The target was a YCII-related domain-containing protein, possibly a single domain of it, with the sequence: MKYVLMFVDTEEFQKEMAAMTDEERARAIRQVEQWFADHADKIGAGSKLQSPDTATTVRLPRDGGEPVITDGPFVEGKEVVSGFCEIEVADLDEALRMVRTWPACPTVEIRPVQTMPPGR

The starting binder was a 119-residue nanobody (VHH): EVQLVESGGGVVQPGGSLRLSCAASGSISGLSLVYWYRQAAGIERELIATITSDGSTKYVDSVKGRFTISRDNSENTMYLQMNSLRAEDTGLYYCAAFYFTEETYEKYWGQGTLVTVSS

Backbone model:
Amino acid sequence: MKYVLMFVDTEEFQKEMAAMTDEERARAIRQVEQWFADHADKIGAGSKLQSPDTATTVRLPRDGGEPVITDGPFVEGKEVVSGFCEIEVADLDEALRMVRTWPACPTVEIRPVQTMPPGR
Amino acid sequence: EVQLVESGGGVVQPGGSLRLSCAASGSISGLSLVYWYRQAAGIERELIATITSDGSTKYVDSVKGRFTISRDNSENTMYLQMNSLRAEDTGLYYCAAFYFTEETYEKYWGQGTLVTVSS
Repeated sequence: MKYVLMFVDTEEFQKEMAAMTDEERARAIRQVEQWFADHADKIGAGSKLQSPDTATTVRLPRDGGEPVITDGPFVEGKEVVSGFCEIEVADLDEALRMVRTWPACPTVEIRPVQTMPPGR
Repeated sequence: EVQLVESGGGVVQPGGSLRLSCAASGSISGLSLVYWYRQAAGIERELIATITSDGSTKYVDSVKGRFTISRDNSENTMYLQMNSLRAEDTGLYYCAAFYFTEETYEKYWGQGTLVTVSS
């Protein structure tokens, strides 16, 4: 089963990161590195995303008219997706066991990947 | 942007040794978690060894005691020393690395180097 993990930053976590000393930041990065190392056989692609204020949102009209292009993310809220990785595991229970040890942001969304073509 | 280039692959007899190198270049910063993978014909790519930025290593059972992953951070180069090679070690060997900074992480892949173990 292939899943995407979406790492979600809260406003409180962003404030905690901003207040970190250099030593605290170095420790936090080593913990993230170690988590990726511990699950290296299950983790595929992944990247951290820039701040949502760097996002561009495009809304495509259903009738084929001109796109509407706006600065910022498609949803404005206090929780933001800050990164992702793909995982290959047996089932959701294994995904949950991996995520229970995630050492950083307090929210992780686990989403199954729709494979192509669906069916036989 | 980081580029990884493997070298050191070739043809070797069973029981022989090879040393693979992975040279990293480009905008290198932060901690790196380095991987070696191999892929035999008709088989999915297999993770065989990892090394963390502080030198902690892990190996799959099939290579443990025969292969050694190492790194030279001053040269931005990672190595796989392969000893006591067997026919089943034949395949395309890739290095990969996740780079971690305060602000980002990203995984990069090399193109692979071919190892052939033949009697």

The site comprised a helical stretch of the target, from R25 to D41, and an adjacent strand surface including F7, G44 to K48, G83 and F84. The binder's CDR1 residues L31, L33 and Y35 lay along the helical part, supported by S53 in CDR2 and L47 in the framework, while CDR3 spanned helix and strands. Numbering is sequential along each chain and follows no antibody scheme. All structures and binding changes came from a computational model's assessment of predicted interfaces, and none was measured.

## Step 1: Y105W

Once Y105W was introduced in CDR3, the predicted interaction weakened. The tyrosine had nestled against target F7, F36 and G46 to K48, hydrogen-bonding to the backbone of S47, F84 and K48. Tryptophan kept most of the packing but lost these bonds, and binder L31 left the helix. Either loss may have mattered, and the starting design remained the current lead.

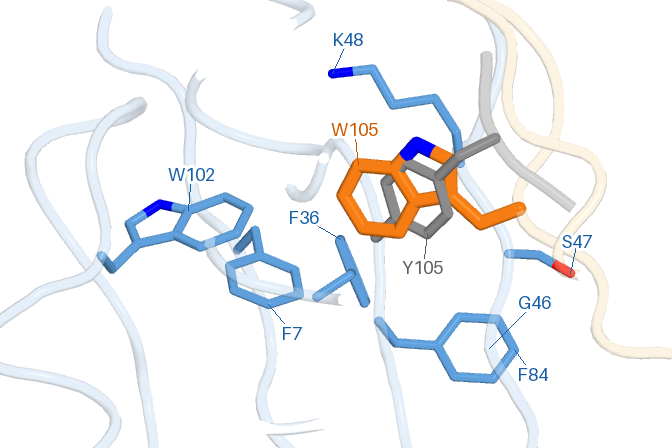
Y105W is shown with the old side chain in gray, the new one in orange and target residues, including F7, F36 and S47, in blue. In every panel, a dashed line is a polar contact in that particular model; the description keeps to bonds found in a majority of the models.

## Step 2: L33A+Y105W

L33A+Y105W was a predicted loss for binding. The variant could not be placed reliably on the target. Alanine presumably gave up the CDR1 leucine's contact with target F36 and A37, but its effect could not be separated from that of the tryptophan.

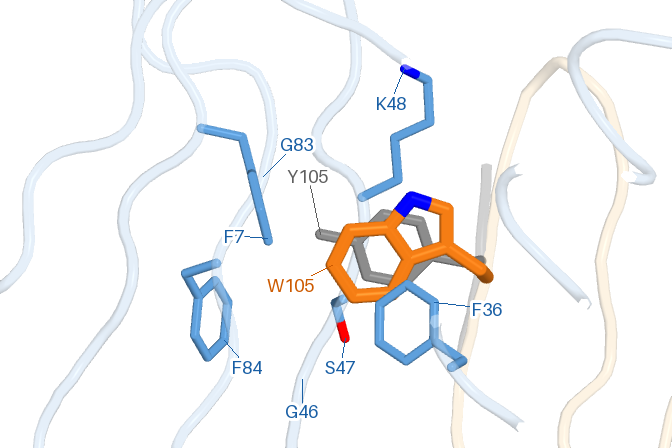
Y105W is shown among target F7, F36, K48 and F84.

## Step 3: Y105F

For Y105F, the model expected binding to fall. No dependable binding geometry emerged. Because phenylalanine is tyrosine without the hydroxyl, the result suggested that this group's hydrogen bonds to the backbone of target S47 and F84 were valuable.

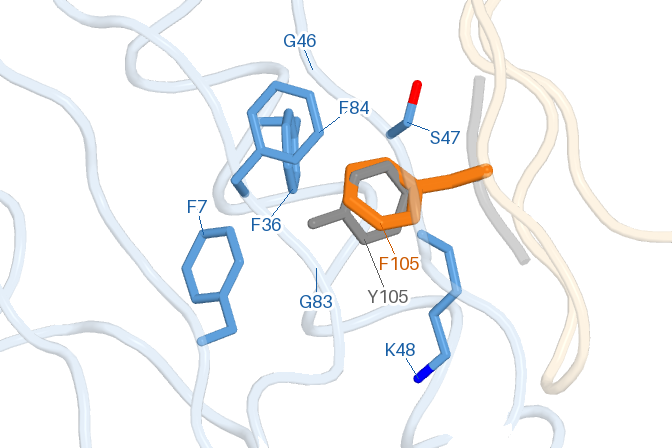
Y105F is shown beside target F7, S47 and F84.

## Step 4: Y105W+E106S

Per the model, binding after Y105W+E106S moved upward relative to the current lead. In CDR3, E106 had only grazed the target, whereas serine hydrogen-bonded to target S47. W105 now kept the main-chain bond to target K48, binder K107 formed another with target G46, and binder F98 reached target I43, although L31 again lost its contacts. Since Y105W alone had fared worse, serine made the difference, perhaps by letting the loop settle along the strand. Both substitutions were carried forward.

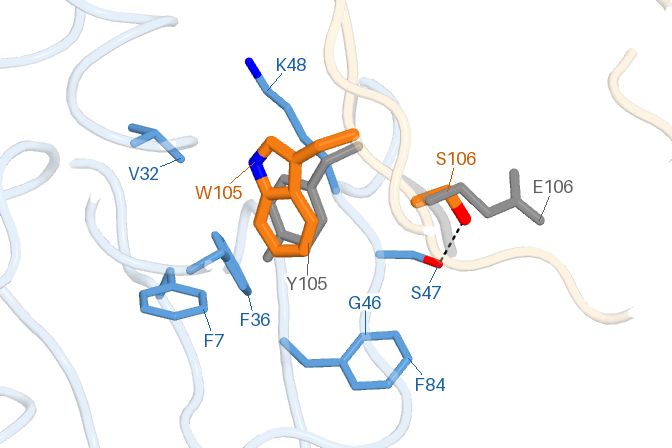
Y105W+E106S is shown with target F36, G46, S47 and K48.

## Step 5: L33Y+T52N

For L33Y+T52N, the computed verdict was strongly unfavorable. L33 had rested on target F36, A37 and A40, while T52 in CDR2 scarcely reached A37. Tyrosine may have been too bulky for this patch, but the predicted complex was too uncertain to show it, and neither substitution was tested alone.

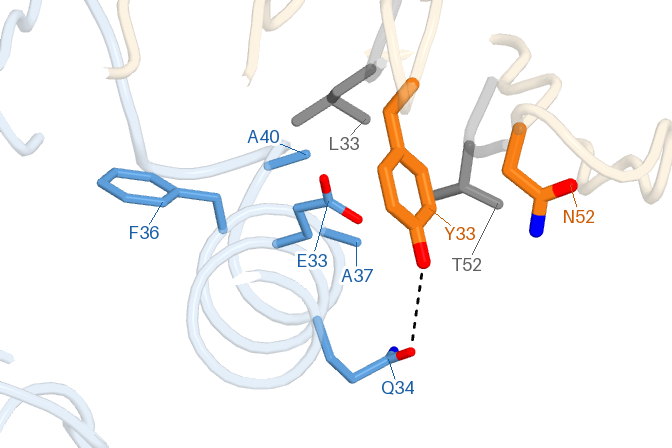
L33Y+T52N is shown near target E33, F36, A37 and A40.

## Step 6: L33M

With L33M in place, the modelled interaction weakened. Of the leucine's target partners, methionine retained A37 but lost F36 and A40. Both side chains are hydrophobic, so the branched shape of leucine probably fitted this surface better.

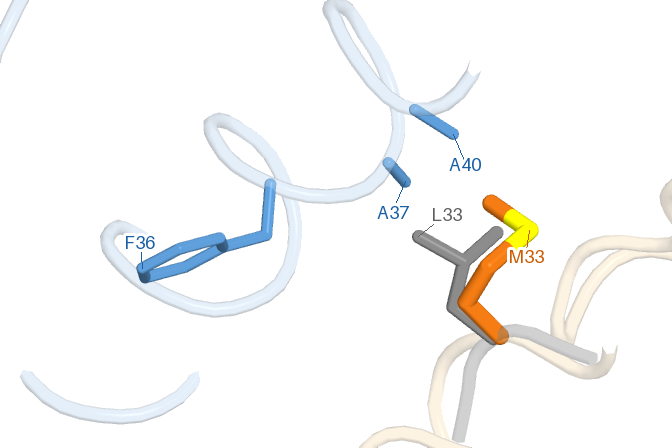
L33M is shown against target F36, A37 and A40.

## Step 7: K107R

K107R was a large predicted loss for binding. The CDR3 lysine had contacted target G44, hydrogen-bonded to its backbone and paired main chains with target G46. Arginine engaged target I43 instead, and new contacts from binder T52 and S53 to target E33 did not compensate. With the charge unchanged, disrupted strand pairing was a plausible cause.

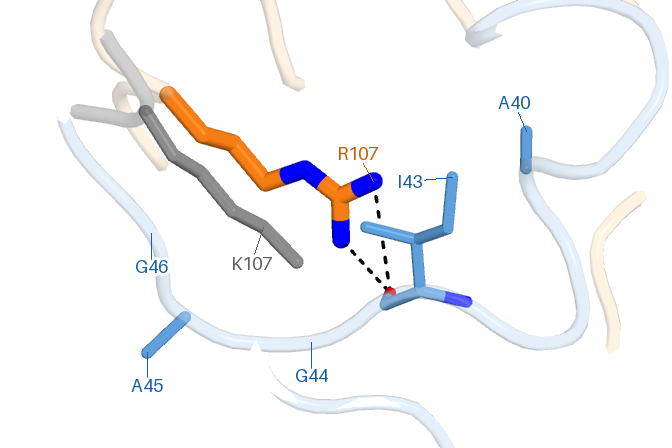
K107R is shown alongside target I43, G44 and G46.

## Step 8: S56T

For S56T, the model expected binding to hold about level. Neither residue made a persistent contact from this CDR2 position, so the added methyl group apparently had little to act on. The substitution was not retained.

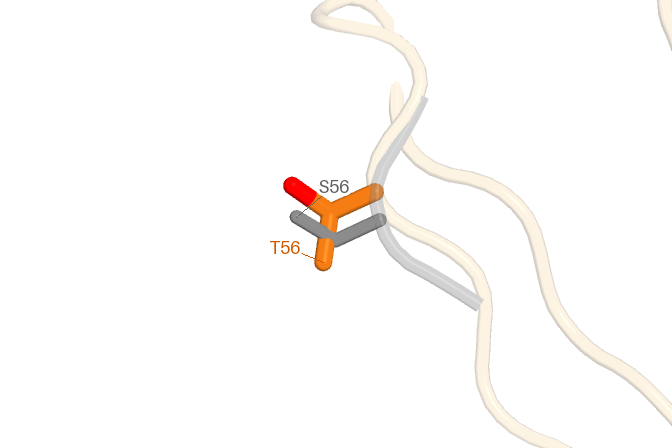
S56T is shown with no target residue near enough to be drawn.

## Step 9: T104G

After T104G, predicted binding moved upward. Threonine and glycine alike only brushed target K48, but binder L31 regained target I29, R30 and E33, while binder F98 lost target I43. Glycine permits backbone conformations that other residues disfavor, and may have eased CDR3 so that CDR1 could return to the helix. This variant became the current lead.

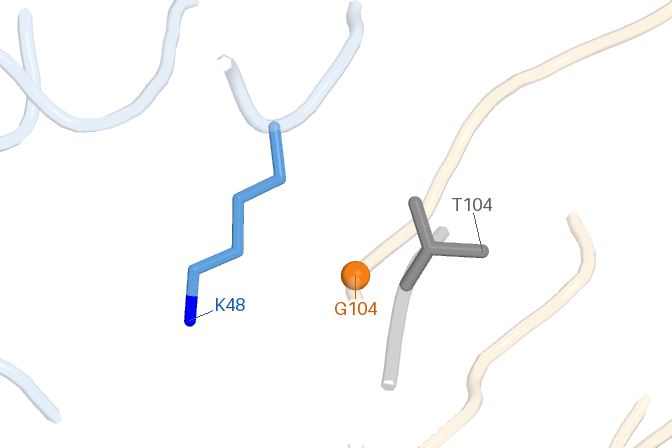
T104G is shown next to target K48.

## Step 10: G104E

The computed verdict on G104E was strongly unfavorable. Glutamate formed no salt bridge with nearby target K48, and binder L31 lost its hold on the helix. Together with the threonine result, this suggested that position 104 acted through loop conformation.

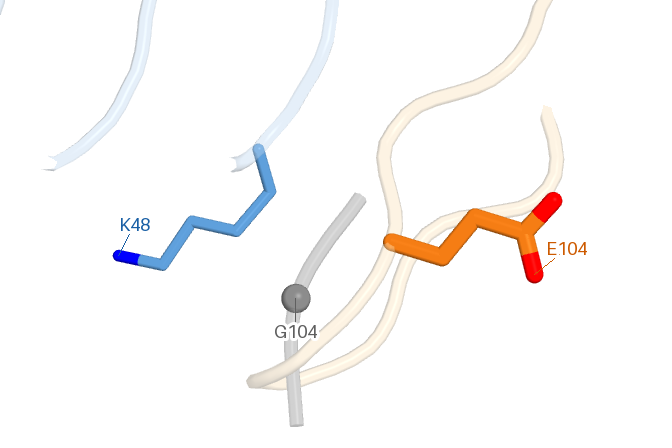
G104E is shown next to target K48.

## Step 11: F100M

Once F100M was introduced in CDR3, the predicted interaction weakened. Methionine preserved the packing against target V32 and E33 but lost F36, and binder F98 parted from target G46. The broad phenylalanine ring seemed better suited to covering this part of the helix.

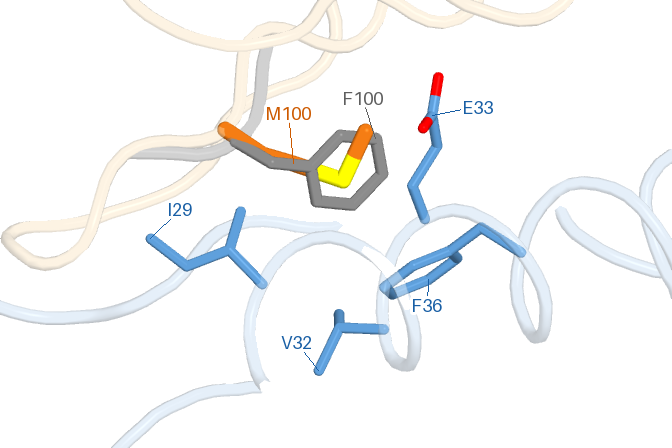
F100M is shown against target V32, E33 and F36.

## Step 12: E102D+K107Q

E102D+K107Q, both in CDR3, was a loss for modelled binding. The shorter aspartate still touched target R25 but gave up the salt bridge to it and the contact with target I29. Glutamine lost the main-chain bond to target G46, and packing by binder L31 and W105 also thinned. Either substitution could have been responsible.

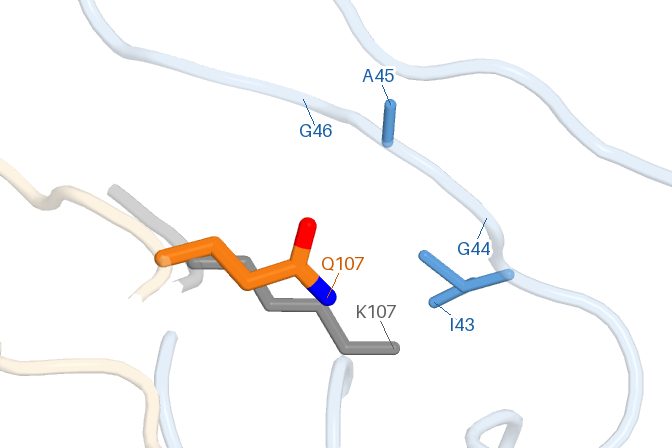
K107Q is shown near target G44, A45 and G46.

## Step 13: F98R

For F98R, the model expected binding to rise. At this CDR3 position, arginine still lay against target F36 and exchanged contact with target G46 for a hydrogen bond to the backbone of target G44. Its aliphatic stem and polar tip plausibly suited a hydrophobic patch bordered by exposed backbone. Binder W105 gained contact with target W102, while losing target G83, F84 and the main-chain bond to K48. F98R was carried forward.

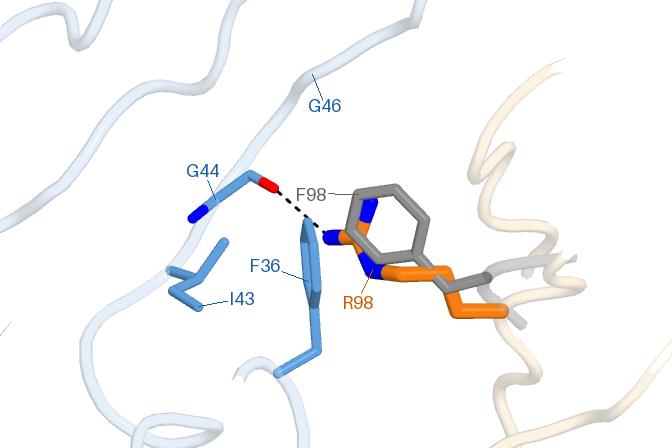
F98R is shown with target F36, G44 and G46.

## Step 14: L31I+F100L

Per the model, binding after L31I+F100L moved sharply downward. Isoleucine lost the contacts of L31 with target I29, R30 and E33, whereas L100 kept the same partners as phenylalanine. New packing, including binder S32 and L33 against target E33, did not offset the change. The contacts pointed toward position 31, but losing the aromatic ring may also have contributed.

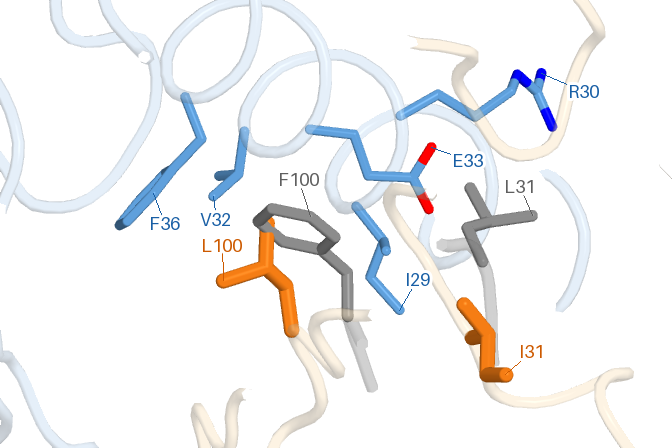
L31I+F100L is shown along target I29, R30, E33 and F36.

## Step 15: T52K

For T52K, the predicted verdict was unfavorable. Threonine had been marginal to the interface, whereas lysine hydrogen-bonded to target Q34 and leaned on target A37. These added contacts did not explain the decline.

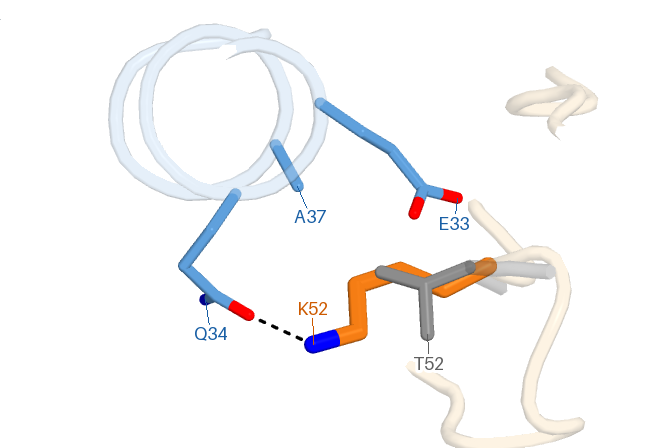
T52K is shown near target E33, Q34 and A37.

## Step 16: E102W+W105Y

Once E102W+W105Y was introduced, the predicted interaction strengthened. Binder W102 gave up the salt bridge to target R25 but spread across target M17, M20, R25 and I29, a largely nonpolar surface suited to an indole ring, and kept its backbone hydrogen bond to target K48. The restored Y105 lost contact with target W102 but recovered target G46 and the bonds to the backbone of S47 and F84. Both substitutions were retained, though their separate contributions were unresolved.

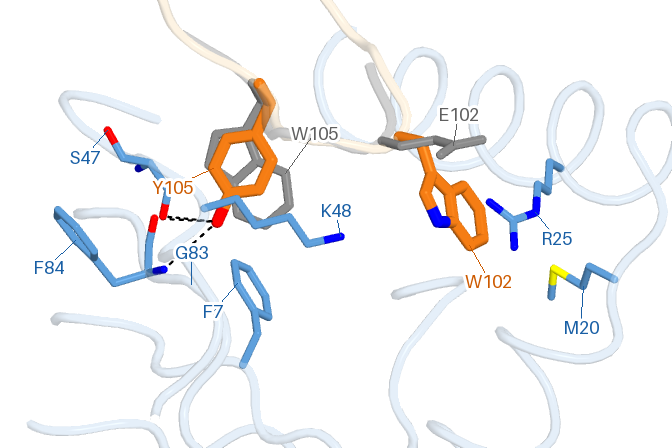
E102W+W105Y is shown with target M20, R25, S47 and F84.

## The resulting design

The best design overall was F98R+E102W+T104G+E106S: EVQLVESGGGVVQPGGSLRLSCAASGSISGLSLVYWYRQAAGIERELIATITSDGSTKYVDSVKGRFTISRDNSENTMYLQMNSLRAEDTGLYYCAARYFTWEGYSKYWGQGTLVTVSS

It was predicted to bind far better than the start, with a confidently modelled interface. All four net substitutions lay in CDR3.

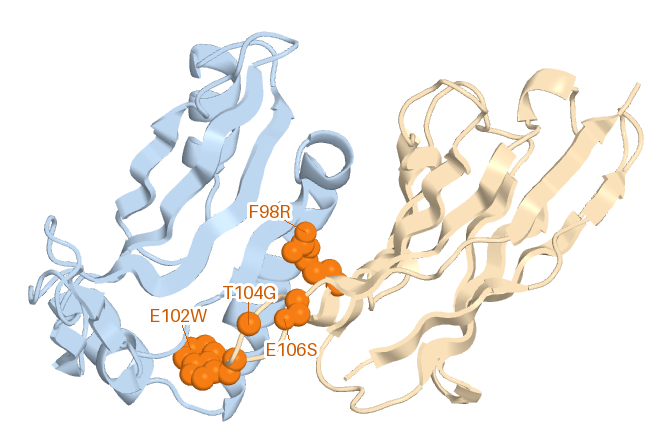
The whole complex is shown with the target in pale blue, the binder in pale orange and the side chains that differ from the start as orange spheres.

## What the predictions favored

Over the target's helical surface, the predictions favored closely fitting hydrophobic side chains: binder L31 on target I29, R30 and E33, binder L33 and F100 around target F36, and binder W102 extending to target M17 and M20. Binder Y35 and L47 covered target A40, and binder S53 hydrogen-bonded to target E33.

Along the strands, they favored binder residues that combined packing with hydrogen bonds to the target backbone, as R98 and Y105 did, together with a flexible glycine at 104 and a small serine at 106. Tryptophan at 105 was favored only alongside that serine.

They disfavored replacing L33 or F100, removing the Y105 hydroxyl, placing threonine or glutamate at 104, and introducing lysine at 52. Even conservative changes, K107R and L31I+F100L, carried large predicted penalties, suggesting that this target rewarded exact side-chain shape as well as suitable charge and hydrophobicity.